# Tuning a nanobody against ribosomal silencing factor RsfS

The surface this nanobody covers on RsfS, a ribosomal silencing factor from the Cyanobacteriota/Melainabacteria group, spans several beta strands and the loops and helical segments beside them.

Target sequence: MENREKLADLEKAEGESLREQRDTSDARLAAYAAANACEEKKAKSVVVLDVSKVTLLADYFVIAGAESAAQVRAIVDNVDDKLRGLGSKPKSIEGKGEGRWVLLDFGHVIVHVLQEKERSFYKIEQFWNHALIVDRQDWVQD

Starting nanobody (VHH, 112 residues): EVQLVESGGGLVQAGGSLRLSCVASGIRIQYHIMAWYRQPPGNERDWVATIFLEITDYADSVKGRFTVSRDNAKNTLYLQMNSLEPEDTATYYCWDDFADIWGQGTLVTVSS

A model of the two together, with the target as the first chain:
């Protein structure tokens, strides 16, 4: 039984048909809006990853660093506000109470906001070199 | 209340295989960076493997022999260890980077 082949076939059909018929928002547009919302709140090291060819769980990751728990929360709130303005609501938000590392799950877009002092943030950057990084000039507004 | 519990360690002969499990409770690990580390007797804790979504990375010493994976439905991280060598003898720990928590460890002993 070839579950992976069947899944790949469904992904092709889904990508061509379902996005054009039912989705008024674009995963890329949402990811770019999230990244700009992070920079609006002075986030550090904002990175957009196109992970659509390396996982079925999401199309884009947005990862942003902050210098404090308060800044993490401010960034998270702004991302939530901006994406709601585009019609995208988070399916879940994890870690918001502590402000160390917050994960916003918008479905096809996953946003990570974490304090820079977290060792894991720098390991994520090294790991990212094997994923597709979207050039900042492609997503930054102005 | 948030816990990682490793299991599957034991005594195995060189060339054998073991599969370690790390069951997480109190958190969803699906989108977290998760890792395996090991501490050989009398030595420091060494990185073994990392998984983030379906992206994996391995220490050179285990590449090609070990495979990290995750079962999201069971909220469980795995380490498949093949072609085991005496140098793989260690206590193996799983780590959730997002929550910054460790399991208690499971001992793997590889004899010749």
């Amino acid at each position: 039984m070839e579950n992976r082949e069947k899944l790949a076939d469904l992904e092709k059909a889904e990508g061509e048909s379902l996005r054009e018929q039912r989705d008024t928002s674009d995963a890329r547009l949402a990811a770019y809006a999230a990244a700009n919302a992070c920079e609006e709140k002075k986030a550090k090291s904002v990175v957009v990853l196109d992970v659509s060819k390396v996982t079925l769980l999401a199309d884009y990751f947005v990862i942003a660093g902050a210098e404090s728990a308060a800044q993490v929360r401010a960034i998270v709130d702004n991302v939530d506000d901006k994406l709601r303005g585009l019609g995208s609501k988070p399916k879940s938000i994890e870690g918001k109470g502590e402000g160390r590392w917050v994960l916003l799950d918008f479905g096809h877009v996953i946003v990570h906001v974490l304090q820079e002092k977290e060792r894991s943030f720098y390991k994520i950057e090294q790991f990212w070199n094997h994923a597709l990084i979207v050039d900042r000039q492609d997503w930054v507004q102005d | 209340e948030v816990q990682l519990v490793e299991s599957g360690g034991g005594l195995v002969q060189a060339g054998g295989s073991l599969r370690l499990s790390c069951v997480a409770s109190g958190i969803r690990i699906q989108y977290h960076i998760m890792a395996w580390y090991r501490q050989p007797p009398g030595n420091e804790r060494d990185w073994v493997a990392t998984i983030f979504l379906e992206i994996t990375d391995y220490a050179d010493s285990v590449k090609g022999r070990f495979t990290v994976s995750r079962d999201n439905a069971k909220n469980t991280l795995y380490l498949q260890m093949n072609s085991l060598e005496p140098e793989d003898t260690a206590t193996y720990y799983c780590w959730d980077d997002f929550a910054d928590i460790w399991g208690q460890g499971t001992l793997v002993t590889v004899s010749s």

Nothing here is measured: every structure and outcome is a computed prediction. Numbering is sequential along each chain, without an antibody scheme. Each trial changes the binder and is compared with the current lead, initially the starting design.

## 1. I55L

If I55L goes ahead, the current lead is predicted to be outperformed. In CDR2, isoleucine touches target V54 and F127, while leucine keeps only V54. Elsewhere, binder R28 gains a salt bridge to target D105 and binder Y31 gains contacts with target F61 and H112, though other contacts disappear. The benefit may therefore be indirect. I55L is carried forward.

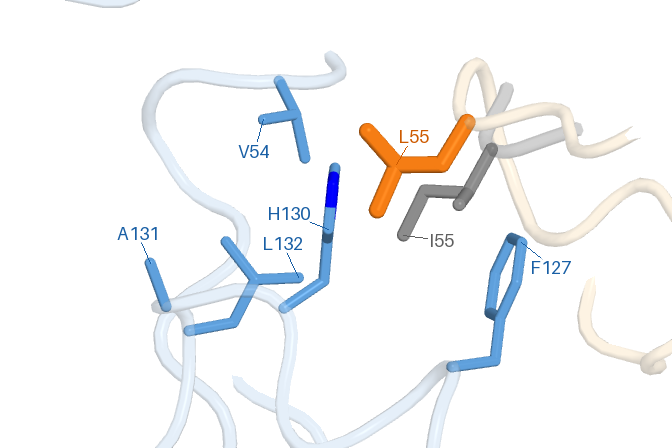
I55L near target V54 and F127, with the old side chain gray, the new one orange and target residues blue. Throughout, dashed lines are the polar contacts of just the one model drawn; the text counts only contacts that most of the models share.

## 2. F98Y

According to the structural model, F98Y decreases binding. This CDR3 phenylalanine rests against target H112. Tyrosine instead lies on target W101 and hydrogen bonds to the backbone of target E94 and W101. Binder Y31, H32 and F52 each lose a contact, suggesting that accommodating the hydroxyl unsettles other loops. F98 stays.

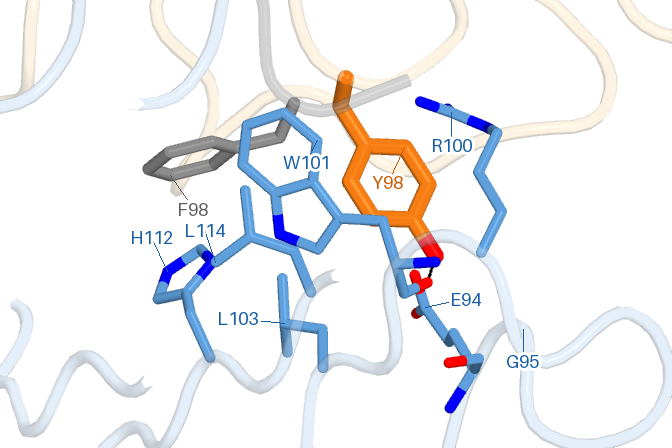
F98Y among target E94, R100, W101 and H112.

## 3. F98P

With F98P in place, the binder appears to roughly match the current lead in predicted binding. Proline keeps the contact with target H112, adds W101 and L114, and makes a backbone hydrogen bond to target K117, while binder L55 loses target V54. An aromatic ring seems dispensable here, but the change is not adopted.

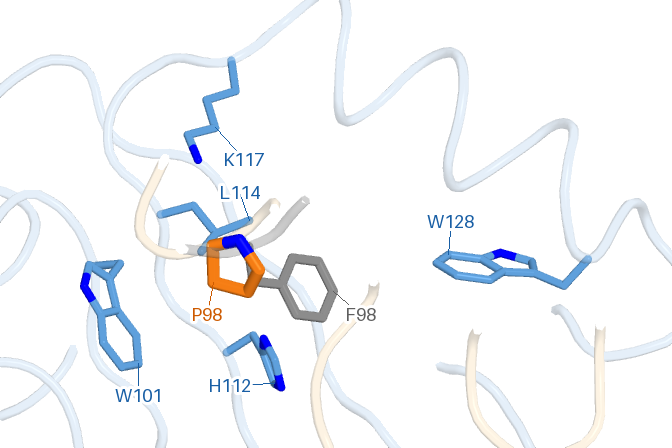
F98P beside target W101, H112, L114 and K117.

## 4. Y31N

When you put Y31N into the binder, predicted affinity falls sharply. The CDR1 tyrosine lies against target F61, L103 and I110, with a backbone hydrogen bond to target H112. Asparagine retains only L103, the binder shifts, and its R28 loses its bonds to target S92, E94 and D105. A short amide probably cannot cover this hydrophobic patch. Y31 is retained.

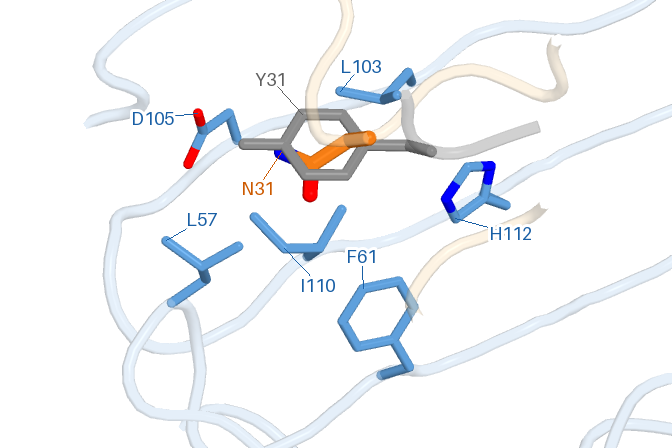
Y31N with target F61, L103, I110 and H112.

## 5. L55F

With L55F, computed binding comes out weaker than for the current lead. The larger CDR2 side chain leaves target V54 for F127, W128 and L132. Meanwhile, binder Y31 loses target L103 and H112, and binder H32 loses target W101. Seating the ring may cost more in CDR1 than the new contacts return, so leucine stays.

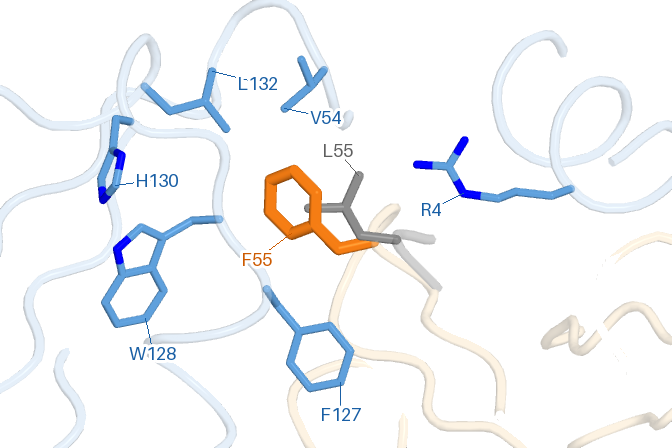
L55F near target V54, F127, W128 and L132.

## 6. R28K

R28K leaves the binder's predicted hold looser than the current lead's. This CDR1 arginine hydrogen bonds to target S92 and forms salt bridges with target E94 and D105, whereas lysine only grazes E94. Both are positive, so the likely difference is arginine's broad guanidinium group, which can engage several partners at once. R28 remains.

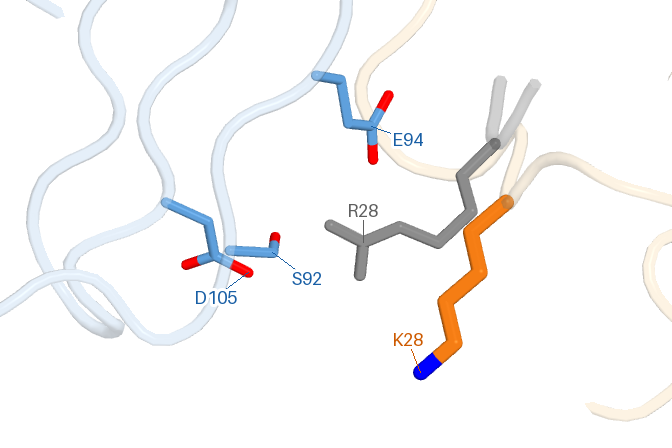
R28K facing target S92, E94 and D105.

## 7. F98I

If F98I goes ahead, the current lead is expected to be surpassed as a binder. Isoleucine keeps CDR3 against target H112 and adds W101. Binder R28 and H32 gain hydrogen bonds to target E94, and binder Q30 reaches target L57, although binder Y31 loses some packing. A compact nonpolar group seems to fit, but proline makes similar gains, so the contacts do not fully explain isoleucine's advantage. F98I joins I55L.

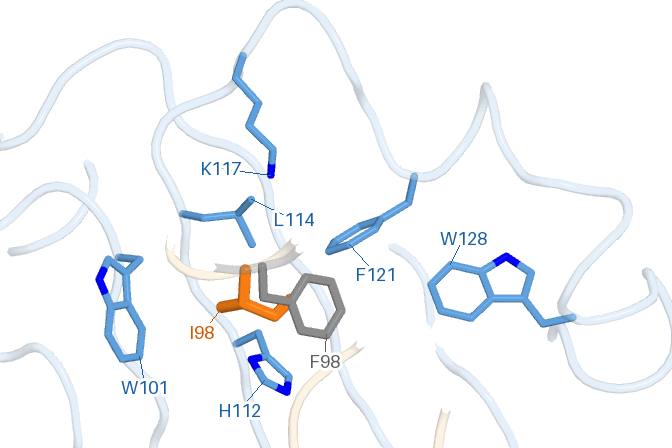
F98I next to target W101 and H112.

## 8. L53H

According to the structural model, L53H greatly decreases binding. The CDR2 leucine nestles among target V51, T55 and F61. With histidine, the binder cannot be placed reliably, leaving no new contacts to interpret. A polar ring plausibly suits this largely nonpolar spot poorly. The change is dropped.

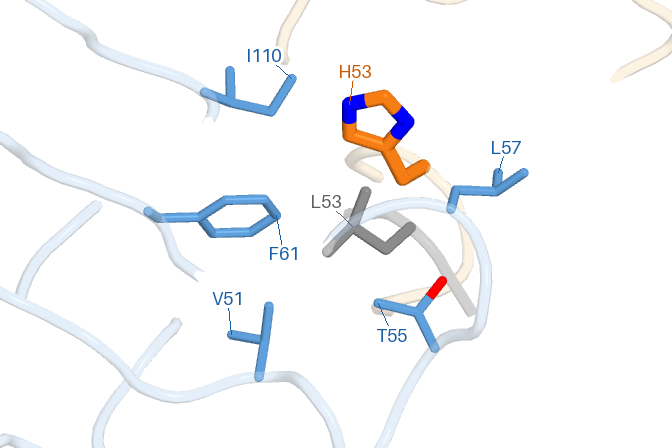
L53H with target V51, T55 and F61.

## 9. R28H

With R28H in place, the binder is predicted to underperform the current lead. Histidine still hydrogen bonds to target E94, but both salt bridges and the bond to target S92 vanish. Shorter and mostly neutral, it probably cannot span the same polar cluster, and contacts gained elsewhere do not compensate. Arginine stays in CDR1.

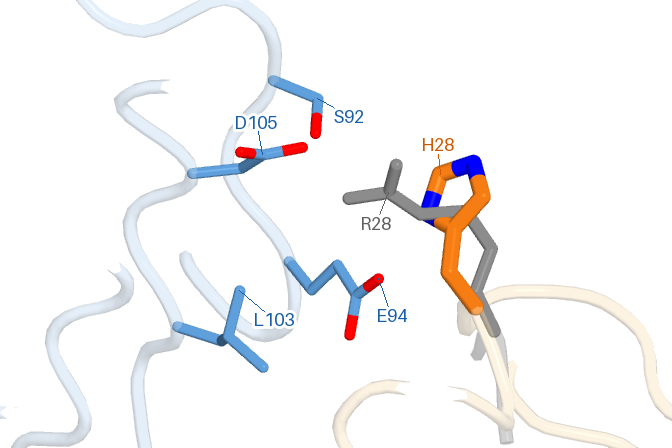
R28H beside target S92, E94 and D105.

## 10. L53N

When you put L53N into the binder, computed affinity drops steeply. Leucine's packing on target V51, T55 and F61 gives way to a complex too uncertain to read. Asparagine is close to leucine in size, which suggests that losing hydrophobic character at this CDR2 position is costly. L53 is kept.

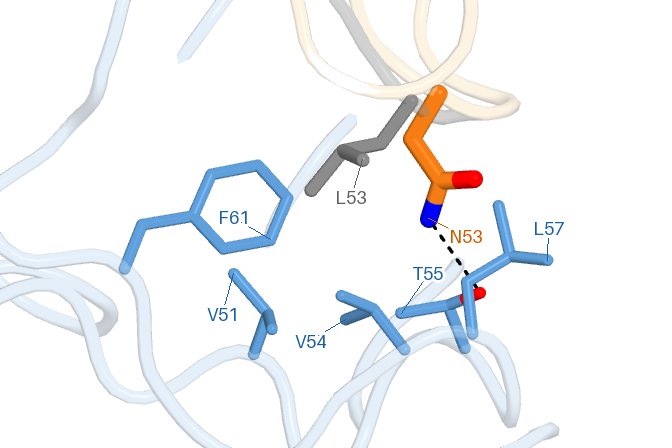
L53N near target V51, V54, T55 and F61.

## 11. D97Y

With D97Y, predicted binding comes out stronger than for the current lead. The CDR3 aspartate only brushes target R119 and I124, while tyrosine settles against target L114 and I124. The likely gain comes from trading an underused charge for a ring that covers nonpolar surface. D97Y is carried forward, giving I55L/D97Y/F98I.

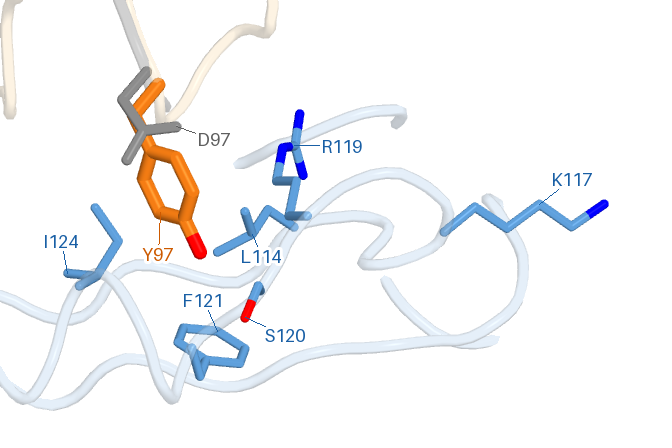
D97Y among target L114, R119 and I124.

## 12. F52L

F52L loosens the binder's modelled hold relative to the current lead. In CDR2, phenylalanine bridges target strand residues L49 and F61 and helical residues F127 and W128. Leucine reaches only F61 and F127. It is still hydrophobic, but apparently too small to fill the space, so F52 stays.

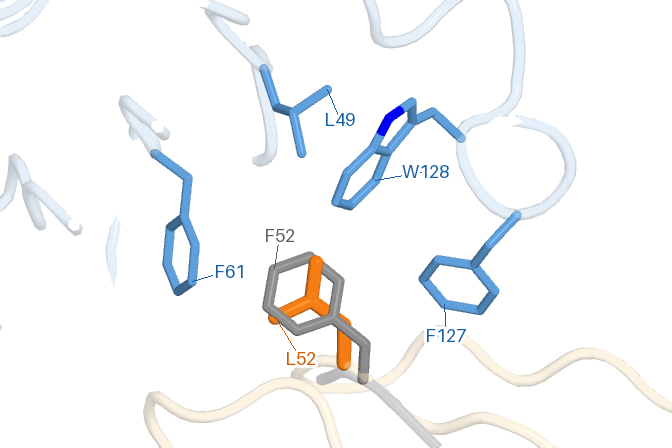
F52L surrounded by target L49, F61, F127 and W128.

## 13. Y31H

If Y31H goes ahead, the current lead is predicted to remain by far the better binder. Histidine keeps target I110 and adds L57, but loses tyrosine's backbone hydrogen bond to target H112. The binder shifts, and its V2 and I27 come off target W101. As with asparagine, the movement suggests that tyrosine helps seat the whole nanobody. The change is discarded.

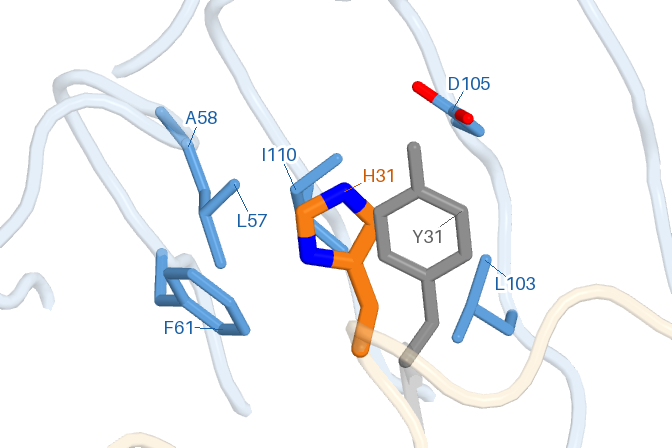
Y31H near target L57, F61, L103 and I110.

## 14. Y97E

According to the structural model, Y97E weakens binding. Glutamate hydrogen bonds to the backbone of target I124 but gives up tyrosine's packing on target L114 and I124. Binder F52 also loses target F127. The polar bond seems a poor exchange for that nonpolar coverage, and CDR3 keeps Y97.

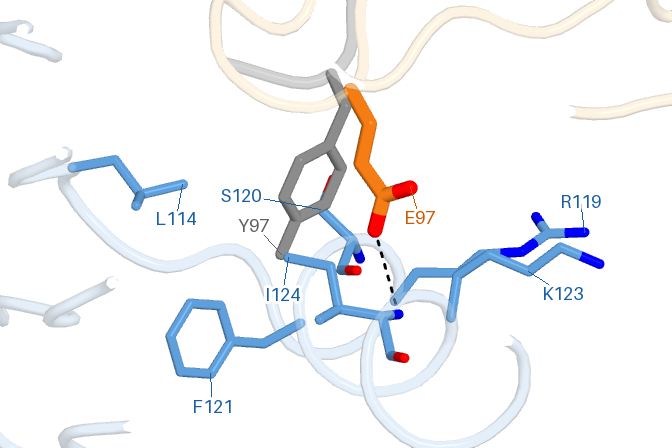
Y97E beside target L114, K123 and I124.

## 15. Y97Q

With Y97Q in place, the modelled binder appears to fall short of the current lead. Glutamine only skims target L114, S120 and K123. Binder framework residue Y37 gains a hydrogen bond to target K123, while binder V2 and L55 lose contacts. Since a neutral amide also trails tyrosine, missing packing is a likelier explanation than negative charge alone. Y97 remains.

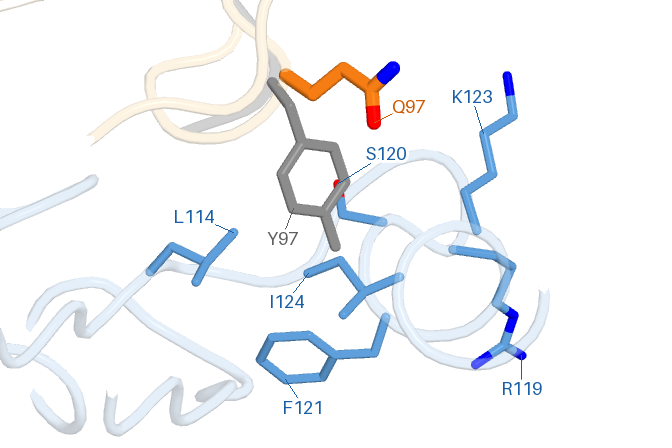
Y97Q with target L114, S120, K123 and I124.

## 16. L53F

When you put L53F into the binder, predicted affinity falls a long way. Phenylalanine keeps target V51, T55 and F61 and exchanges V54 for L57, a modest difference that does not explain so large a loss. Taken with histidine and asparagine, it suggests that this CDR2 position needs leucine's shape as well as its hydrophobicity. Leucine stays.

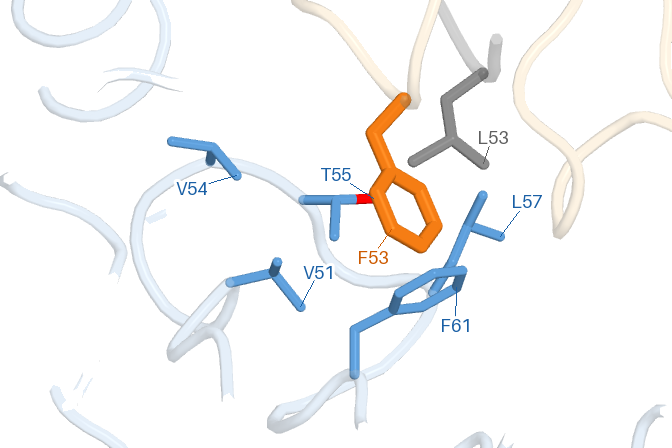
L53F among target V51, V54, T55, L57 and F61.

## What this target wants from a binder

The best design overall is I55L/D97Y/F98I, predicted to bind far better than the start, with a confidently modelled interface.

Final sequence: EVQLVESGGGLVQAGGSLRLSCVASGIRIQYHIMAWYRQPPGNERDWVATIFLELTDYADSVKGRFTVSRDNAKNTLYLQMNSLEPEDTATYYCWDYIADIWGQGTLVTVSS

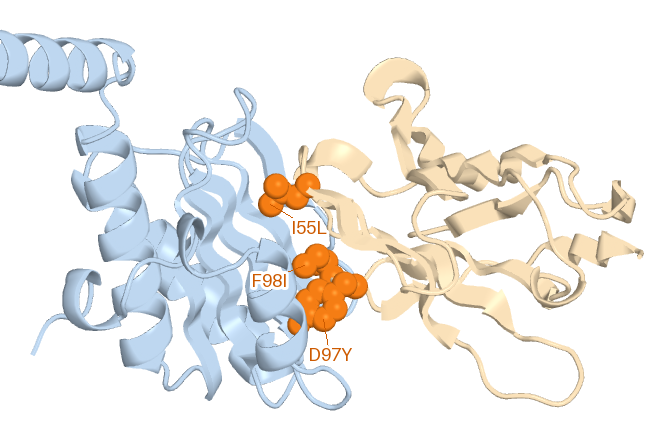
The final complex, with the target pale blue, the binder pale orange and the I55L/D97Y/F98I side chains as orange spheres.

The predictions favor closely fitted hydrophobic side chains beside a charged anchor. In CDR1, that means arginine at binder position 28 to engage target S92, E94 and D105, and tyrosine at 31 against target I110 and H112. In CDR2, they favor phenylalanine at 52 between target L49, F61, F127 and W128, leucine at 53 among target V51, V54, T55 and F61, and leucine at 55, which touches target V54 and F127 in the final complex. In CDR3, they favor tyrosine at 97 over target L114 and I124, and isoleucine at 98 against target W101 and H112.

The changes most worth avoiding are at binder Y31 and L53, where every replacement tried brings a large predicted loss. The predictions also disfavor lysine or histidine at 28, leucine at 52, phenylalanine at 55, the acidic and amide side chains tried at 97, and tyrosine at 98. Judge each change across the whole interface, because a side chain can gain contacts of its own while other loops lose theirs.